The target is a DUF2283 domain-containing protein from Methanomassiliicoccales.

Target sequence: MDIVEGIVKKRLEALRSRGDGSSYEDDHMETECGTRGLIRITDRQGEVVGLEFIEPEDLWFDPDAVEEYAETLEDGISVTVIVPDEERLRAEATLREEVGREVKVLSYSEIGKLS

Starting binder, a nanobody (both chains are numbered sequentially): QVQLVESGGGSVQAGGSLRLSCAASGTISKLYSVGWFRQAPGKEREGVAALITHDGTTYYADSVKGRFTVSLDNAKNTVYLQMNSLKPEDTALYYCAARRFALAVGINPNYFKYWGQGTQVTVSA

The predicted pose of the binder on its target:
Amino acid sequence: MDIVEGIVKKRLEALRSRGDGSSYEDDHMETECGTRGLIRITDRQGEVVGLEFIEPEDLWFDPDAVEEYAETLEDGISVTVIVPDEERLRAEATLREEVGREVKVLSYSEIGKLS
Amino acid sequence: QVQLVESGGGSVQAGGSLRLSCAASGTISKLYSVGWFRQAPGKEREGVAALITHDGTTYYADSVKGRFTVSLDNAKNTVYLQMNSLKPEDTALYYCAARRFALAVGINPNYFKYWGQGTQVTVSA
């Protein structure tokens, strides 16, 4: 099992435990830098309200990824970027500067945190 | 910027078939999703079919299931909409649209950022 796939599974379990009527769907995308995980959060009305990106090492820094986070936030959709533990502090500082303060960053070991 | 160009529209009698084509200015498989939408006069734009490019997953409106097929030909850099068993109520201006980045899946027009100019499909009784 890919590390990212394992993190997606555990994150989905944590999110689904909220019991808030939201639906959660996952996806995976192969890239040259590794597999990206995605979790899509849809409210009871059928509107997408959040995206969570589970990134392999360094991918959160890729210009296309940064643009994706920014465009998602501009659409009024929450963004959580989940990165390896070793990159957590650097990723948070960088993405808040490049994307905006609304972006939420978690490390792989923090995926049980719901807020 | 993504530019999309539709072709293949025209007039056909009920029961007939048409195939629409959507070409993109860049590599179409780098778009997250490509979809077909339609708008009849006086009606709101509605989703017809959509495809997730990286895995081939498809979505269809209930009104077209079993009659329409969306597909991607990477070699030709083109997304198609095959429309069979056409009905007068399928008459509309058909648009190709795309979303570059992951957001949501399905055929909701609000998920799509880039739009073609449209191609007319007219189905006579």

Every structure and outcome here comes from computation, and none has been measured.

With F to Y at position 101, would the binder be predicted to hold the target more firmly?

Result: No, less firmly. In the binder's CDR3 loop, F101 rests against the target's helical residues E67, E68 and E71. Tyrosine adds only a hydroxyl, yet the design has no reliable pose, so the cause is unclear.

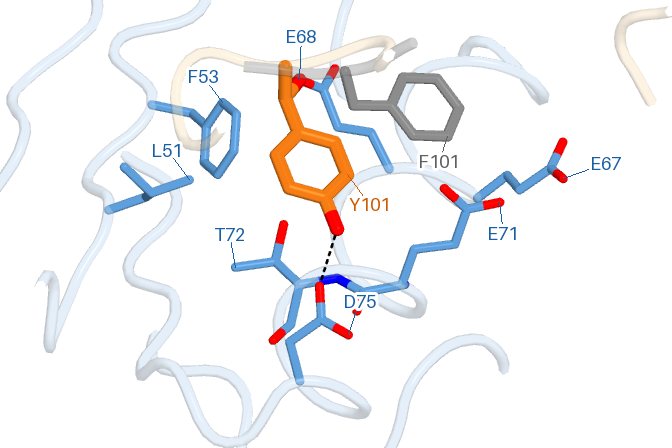
F to Y at position 101 near target E67, E68 and E71, with the old side chain gray, the new one orange and target residues blue. Dashes in these pictures mark polar contacts in a single prediction; some don't hold up in repeat predictions, and the text doesn't count them.

Does Y to P at position 32 weaken or strengthen the predicted association?

Result: It weakens it greatly. Y32, in CDR1, hydrogen bonds to the target's D27 and R40 and lies against its M29. Proline has neither the hydroxyl nor the reach, and it constrains the backbone, which may explain why no dependable pose emerges.

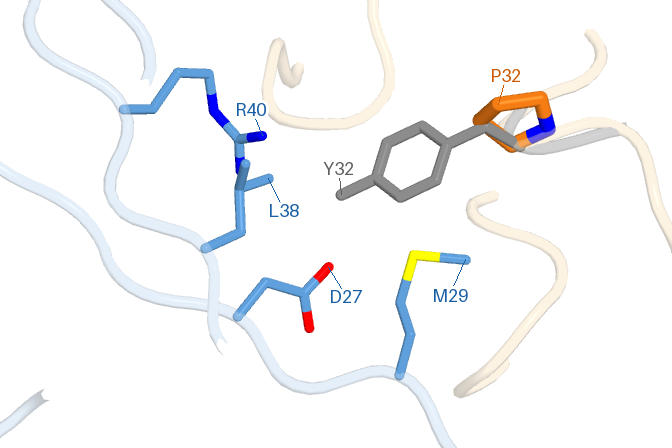
Y to P at position 32, overlaid on the parent's pose, with target D27, M29 and R40.

Does A to K at position 102 leave the predicted affinity intact?

Result: No, it drops sharply. A102, in CDR3, sits against the target's L38 while its backbone hydrogen bonds to the target's E68. The lysine design cannot be placed with confidence, perhaps because a long side chain has no room here.

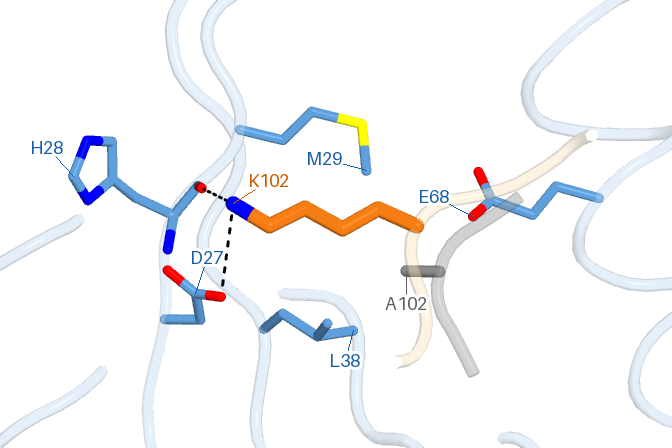
A to K at position 102, with target L38 and E68.

Is modelled binding lost with F to M at position 101?

Result: Yes, it declines. Methionine is hydrophobic but flexible, and may be a poor substitute for a flat ring against the target's E67, E68 and E71. The pose is too uncertain to tell.

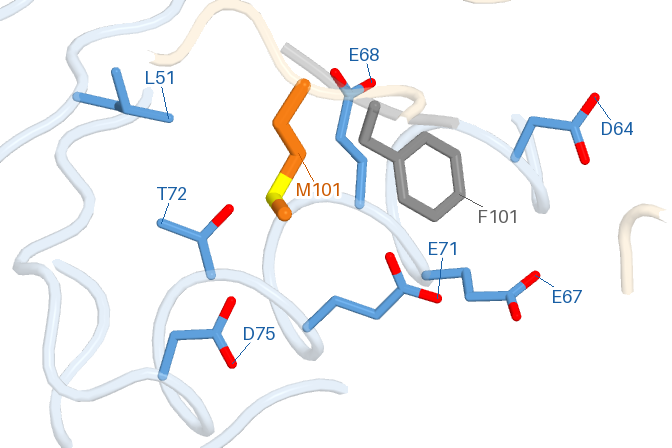
F to M at position 101, with target E67, E68 and E71.

How does Y to Q at position 32 affect the computed bound state?

Result: It is destabilised. Glutamine can form hydrogen bonds, but no trustworthy pose shows it replacing those to the target's D27 and R40. Tyrosine's length and aromatic face probably matter too.

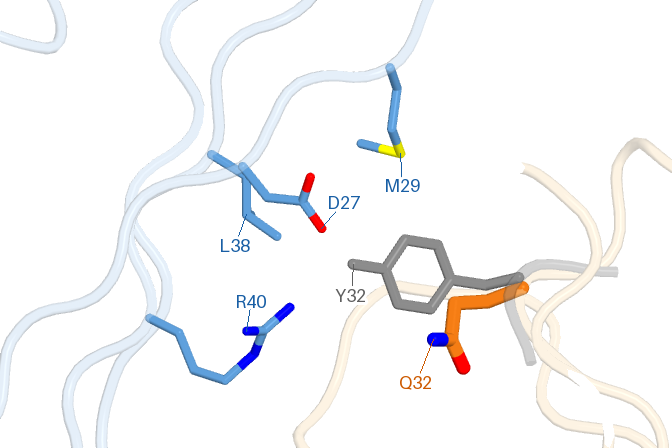
Y to Q at position 32, with target D27, M29 and R40.

Does R to H at position 99 strengthen predicted binding?

Result: Yes, it does. R99, in CDR3, forms a salt bridge with the target's D75, whereas histidine only grazes its E71. Elsewhere, the binder's H54 gains packing against target D27, its A102 backbone bonds to target R40, and its L103 meets target D75. The shorter side chain may let its neighbours settle better. This design becomes the parent sequence.

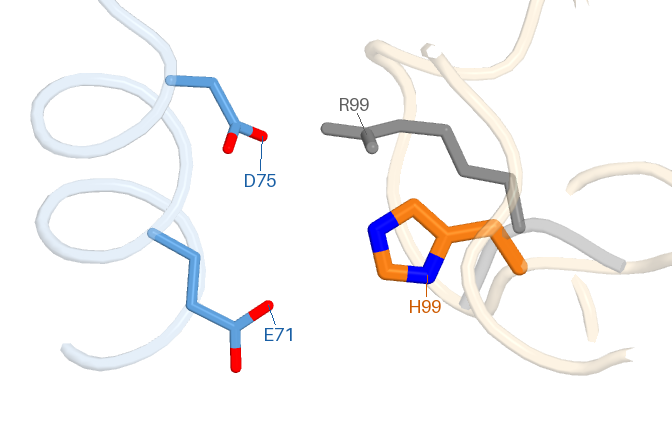
R to H at position 99, with target E71 and D75.

With L to M at position 103, would the binder be expected to grip more firmly?

Result: No, about as firmly as before. L103, in CDR3, touches the target's V48, D75 and I77, and methionine keeps the last two. The V48 contact seems dispensable, and the parent sequence stays.

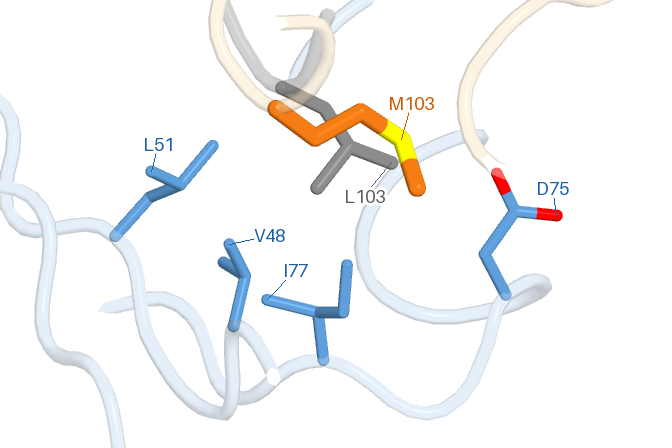
L to M at position 103, with target V48, D75 and I77.

Does F to S at position 101 weaken or strengthen the modelled association?

Result: It does neither. Serine trades the ring's packing for a hydrogen bond to target T72. The binder's K30 and R100 gain salt bridges to target D64 and E71, and its H99 bonds to target D75. Meanwhile its A102 loses the bond to target E68, and its L103 leaves target V48 and I77. Gains and losses appear to cancel, and the mutation is not kept.

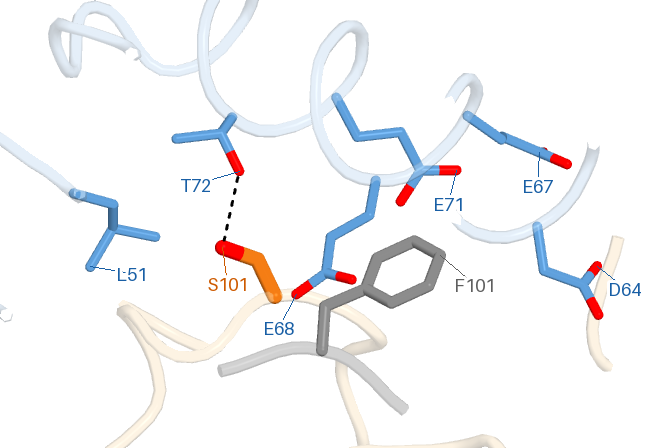
F to S at position 101, with target E67, E68, E71 and T72.

Does A to D at position 102 leave the computed affinity intact?

Result: No, it falls steeply, and no reliable pose remains. Alanine lies against the target's L38, with backbone bonds to its R40 and E68. Aspartate would bring extra bulk and a negative charge close to that leucine and glutamate, both plausible penalties.

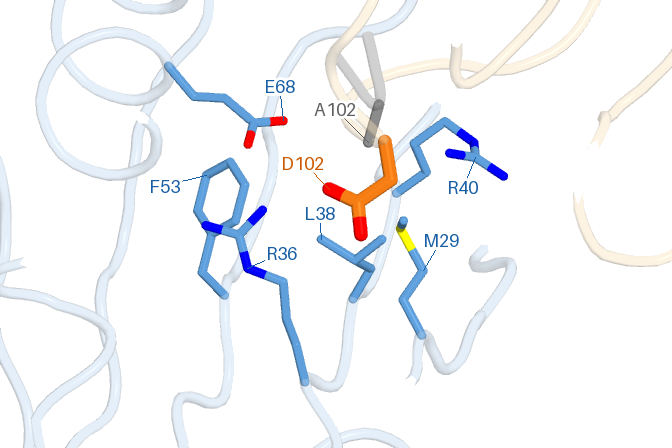
A to D at position 102, overlaid on the parent's pose, with target L38, R40 and E68.

Is predicted binding lost with Y to H at position 32?

Result: Yes, it declines. In this parent, tyrosine bonds to the target's D27 and leans on its M29. Histidine makes no consistent contact, and the binder's H54 also stops packing against target D27. The smaller ring apparently falls short.

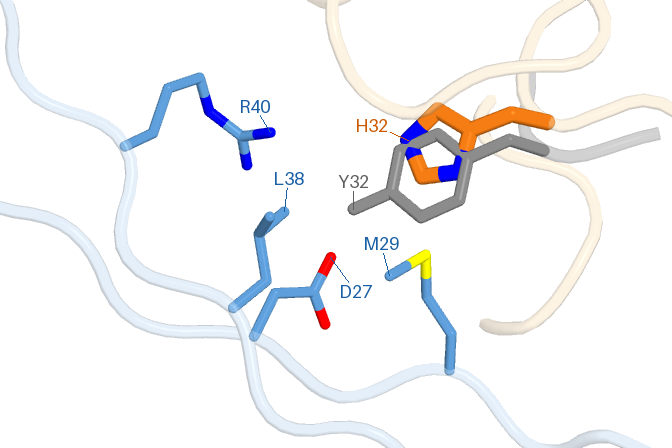
Y to H at position 32, with target D27 and M29.

What does H to N at position 54 do to the modelled bound state?

Result: It destabilises it. H54, in CDR2, hydrogen bonds to the target's D27 and packs against its D27 and M29. Asparagine keeps that bond and adds one to the backbone of target H28, while the binder's H99 gains one to target E71. The ring's packing is gone, however, and seems worth more than the added bonds.

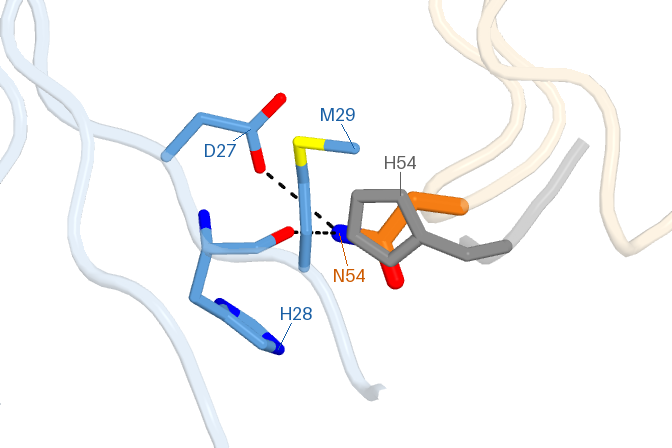
H to N at position 54, with target D27, H28 and M29.

Does A to N at position 102 strengthen computed binding?

Result: No, it gets much weaker. Asparagine merely brushes the target's L38, R40 and L51, without alanine's backbone bonds, and the binder shifts. New contacts form with target D64, E67 and E68, but the binder's Y32, H54 and F101 lose packing against target M29, D27 and E67, respectively. Even an uncharged replacement fails, which points to size.

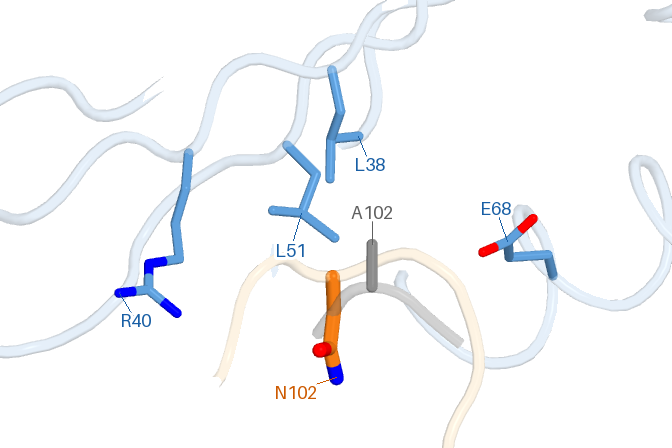
A to N at position 102, with target L38, R40 and L51.

With Y to W at position 111, would the predicted hold be firmer?

Result: No, it is about the same. Y111, in CDR3, bonds to the target's E47 and the backbone of its V48, and also rests on V48. Tryptophan lies against target D75 instead. The position seems to tolerate a change of partners, and the parent sequence is retained.

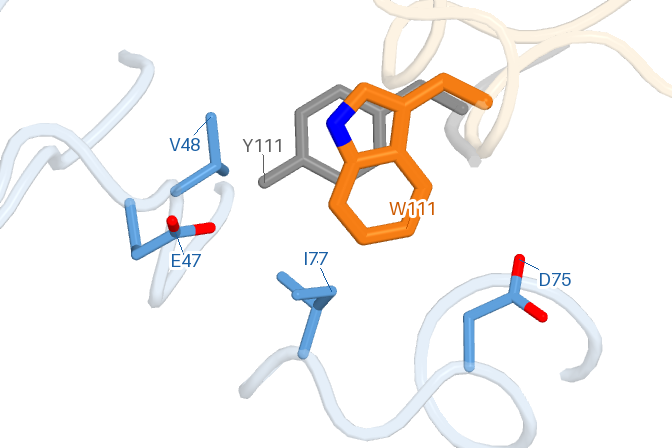
Y to W at position 111, with target E47, V48 and D75.

Does L to K at position 103 weaken or strengthen the expected association?

Result: It strengthens it. Lysine gives up leucine's packing on the target's V48, D75 and I77, lies along its E71, and forms salt bridges with E71 and D75. A positive charge probably suits this acidic helix face, where methionine brought no gain. The binder's H54 moves from target M29 to H28 and its H99 bonds to target E71, while its A102 and Y111 lose bonds to target R40 and E47. This design is the new parent sequence.

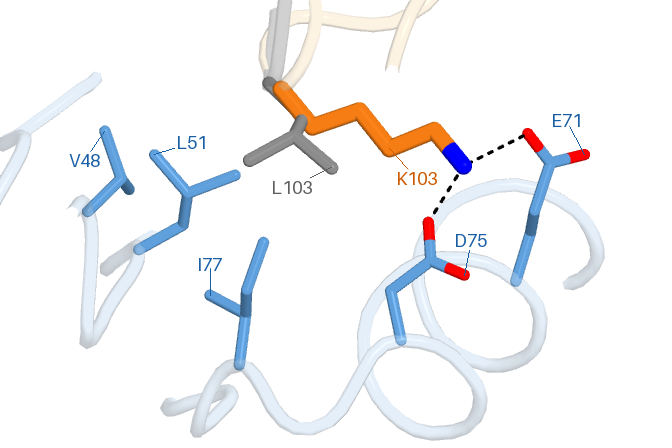
L to K at position 103, with target V48, E71, D75 and I77.

Does Y to W at position 32 leave the modelled affinity intact?

Result: No, it drops heavily. Tyrosine here bonds to the target's D27 and R40 and nestles against its M29 and L38. Tryptophan is wider and lacks the hydroxyl, and the design has no convincing pose. The site appears to need tyrosine's particular shape.

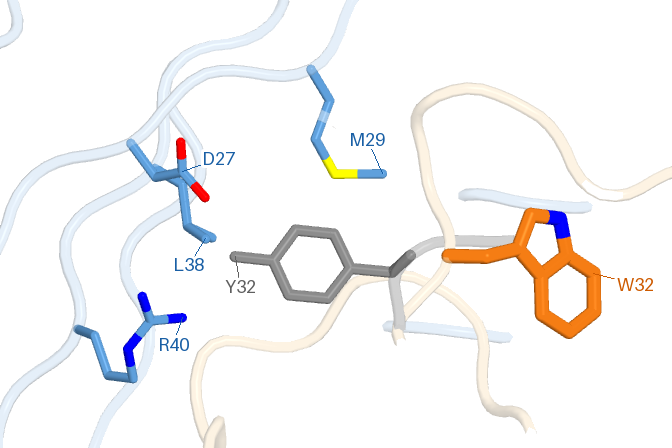
Y to W at position 32, overlaid on the parent's pose, with target D27, M29, L38 and R40.

Is computed binding lost with A to L at position 102?

Result: Yes, it declines sharply. Leucine preserves the packing on target L38 and the backbone bond to target E68, and even reaches target M29, so the contacts do not explain the loss. Crowding would fit, since lysine, aspartate and asparagine also outsize alanine.

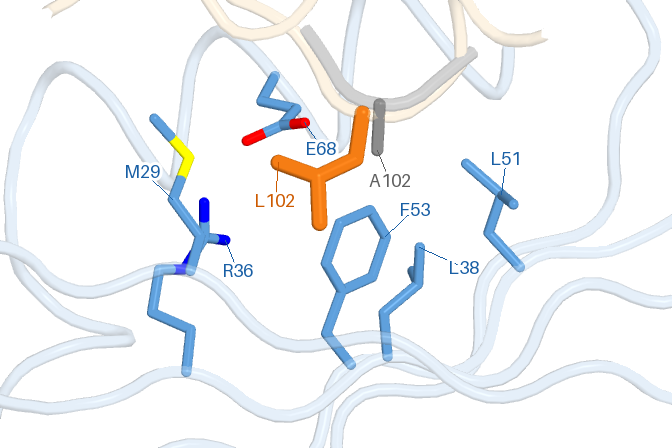
A to L at position 102, with target M29, L38 and E68.

How does Y to R at position 111 affect the predicted bound state?

Result: It is strongly stabilised. In this parent, tyrosine only packs against the target's I77. Arginine keeps that contact and adds a salt bridge to target D75, while the binder's A102 gains contact with target M29. Tryptophan reached D75 in an earlier parent without benefit, so charge is the likely advantage. This design becomes the parent sequence.

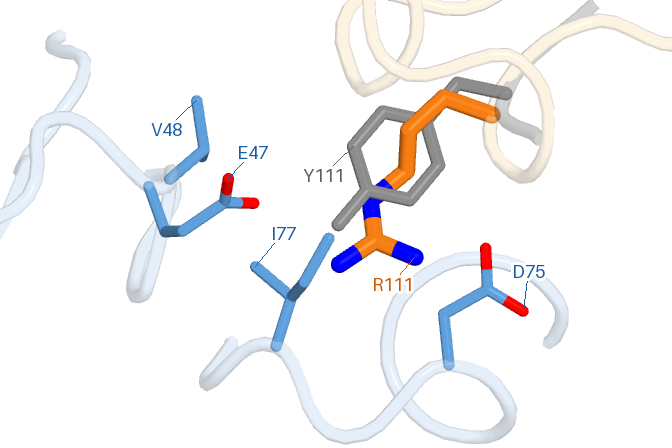
Y to R at position 111, with target D75 and I77.

Does H to K at position 99 strengthen modelled binding?

Result: No, it gets far weaker. Histidine hydrogen bonds to the target's E71, whereas the lysine design has no dependable pose. Arginine also fared worse than histidine, suggesting that long, positive side chains fit poorly here despite the nearby acids.

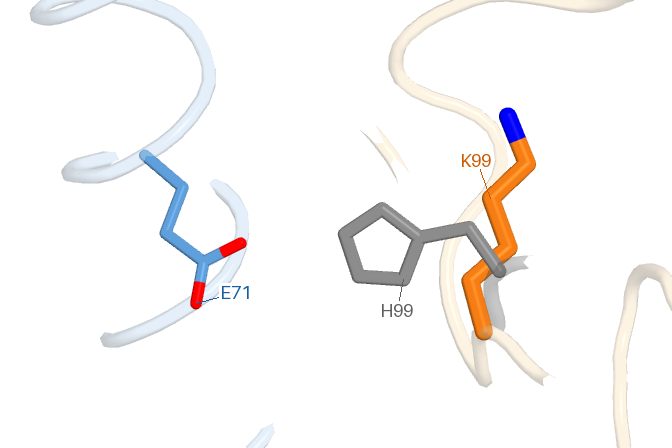
H to K at position 99, with target E71.

With H to Y at position 54, would the binder be predicted to hold on more firmly?

Result: No, less firmly. Histidine packs against the target's D27 and H28, bonding to D27 and the H28 backbone. Tyrosine instead lies against target M29 and E30 and bonds to the E30 backbone, while the binder's A102 loses target M29. The larger ring seems unable to keep the hold on D27.

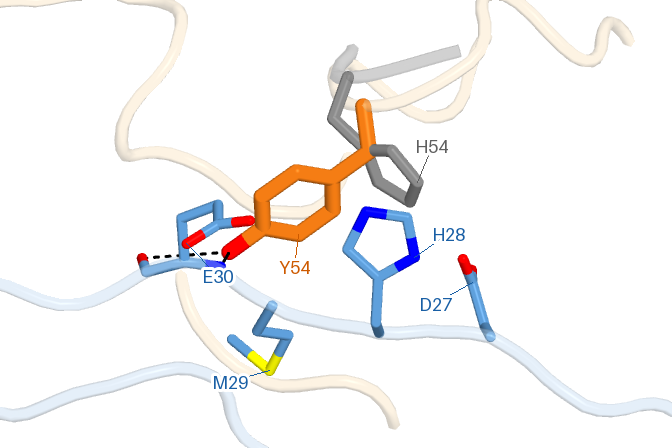
H to Y at position 54, with target D27, H28, M29 and E30.

The best design carries R to H at position 99, L to K at position 103 and Y to R at position 111. It is predicted to bind far better than the start, with a confidently modelled interface.

Final sequence: QVQLVESGGGSVQAGGSLRLSCAASGTISKLYSVGWFRQAPGKEREGVAALITHDGTTYYADSVKGRFTVSLDNAKNTVYLQMNSLKPEDTALYYCAAHRFAKAVGINPNRFKYWGQGTQVTVSA

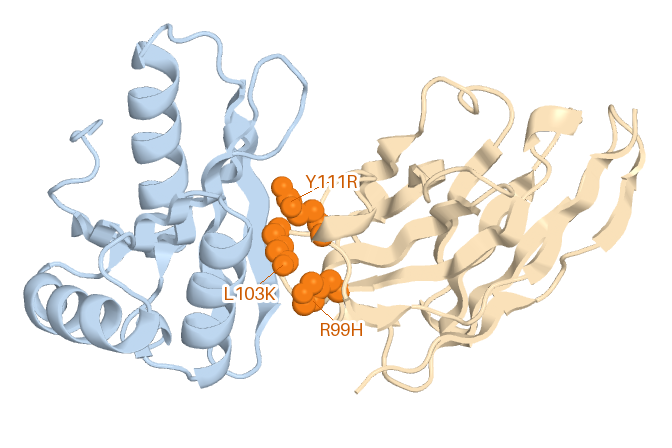
The final complex, with the target pale blue, the binder pale orange and side chains that differ from the start as orange spheres.

So what does this target want? Along its acidic helix, the predictions favor well-placed positive charge: the binder's K103 pairs with target E71 and D75, R111 with target D75, and the unchanged R100 with target D64 and E67. At binder position 99 they prefer compact histidine to arginine or lysine. At binder position 101, phenylalanine does better than tyrosine or methionine, although serine matches it through different contacts.

Against the target's strands, the predictions favor an exact fit. The binder's Y32 bonds to target D27 and R40 while packing on M29 and L38, and its H54 combines ring packing with hydrogen bonds at target D27 and H28. Every replacement tried at these two positions lowers predicted binding. Above all, the predictions favor keeping alanine at binder position 102, beside target L38, and avoiding larger side chains there, whether charged, polar or hydrophobic.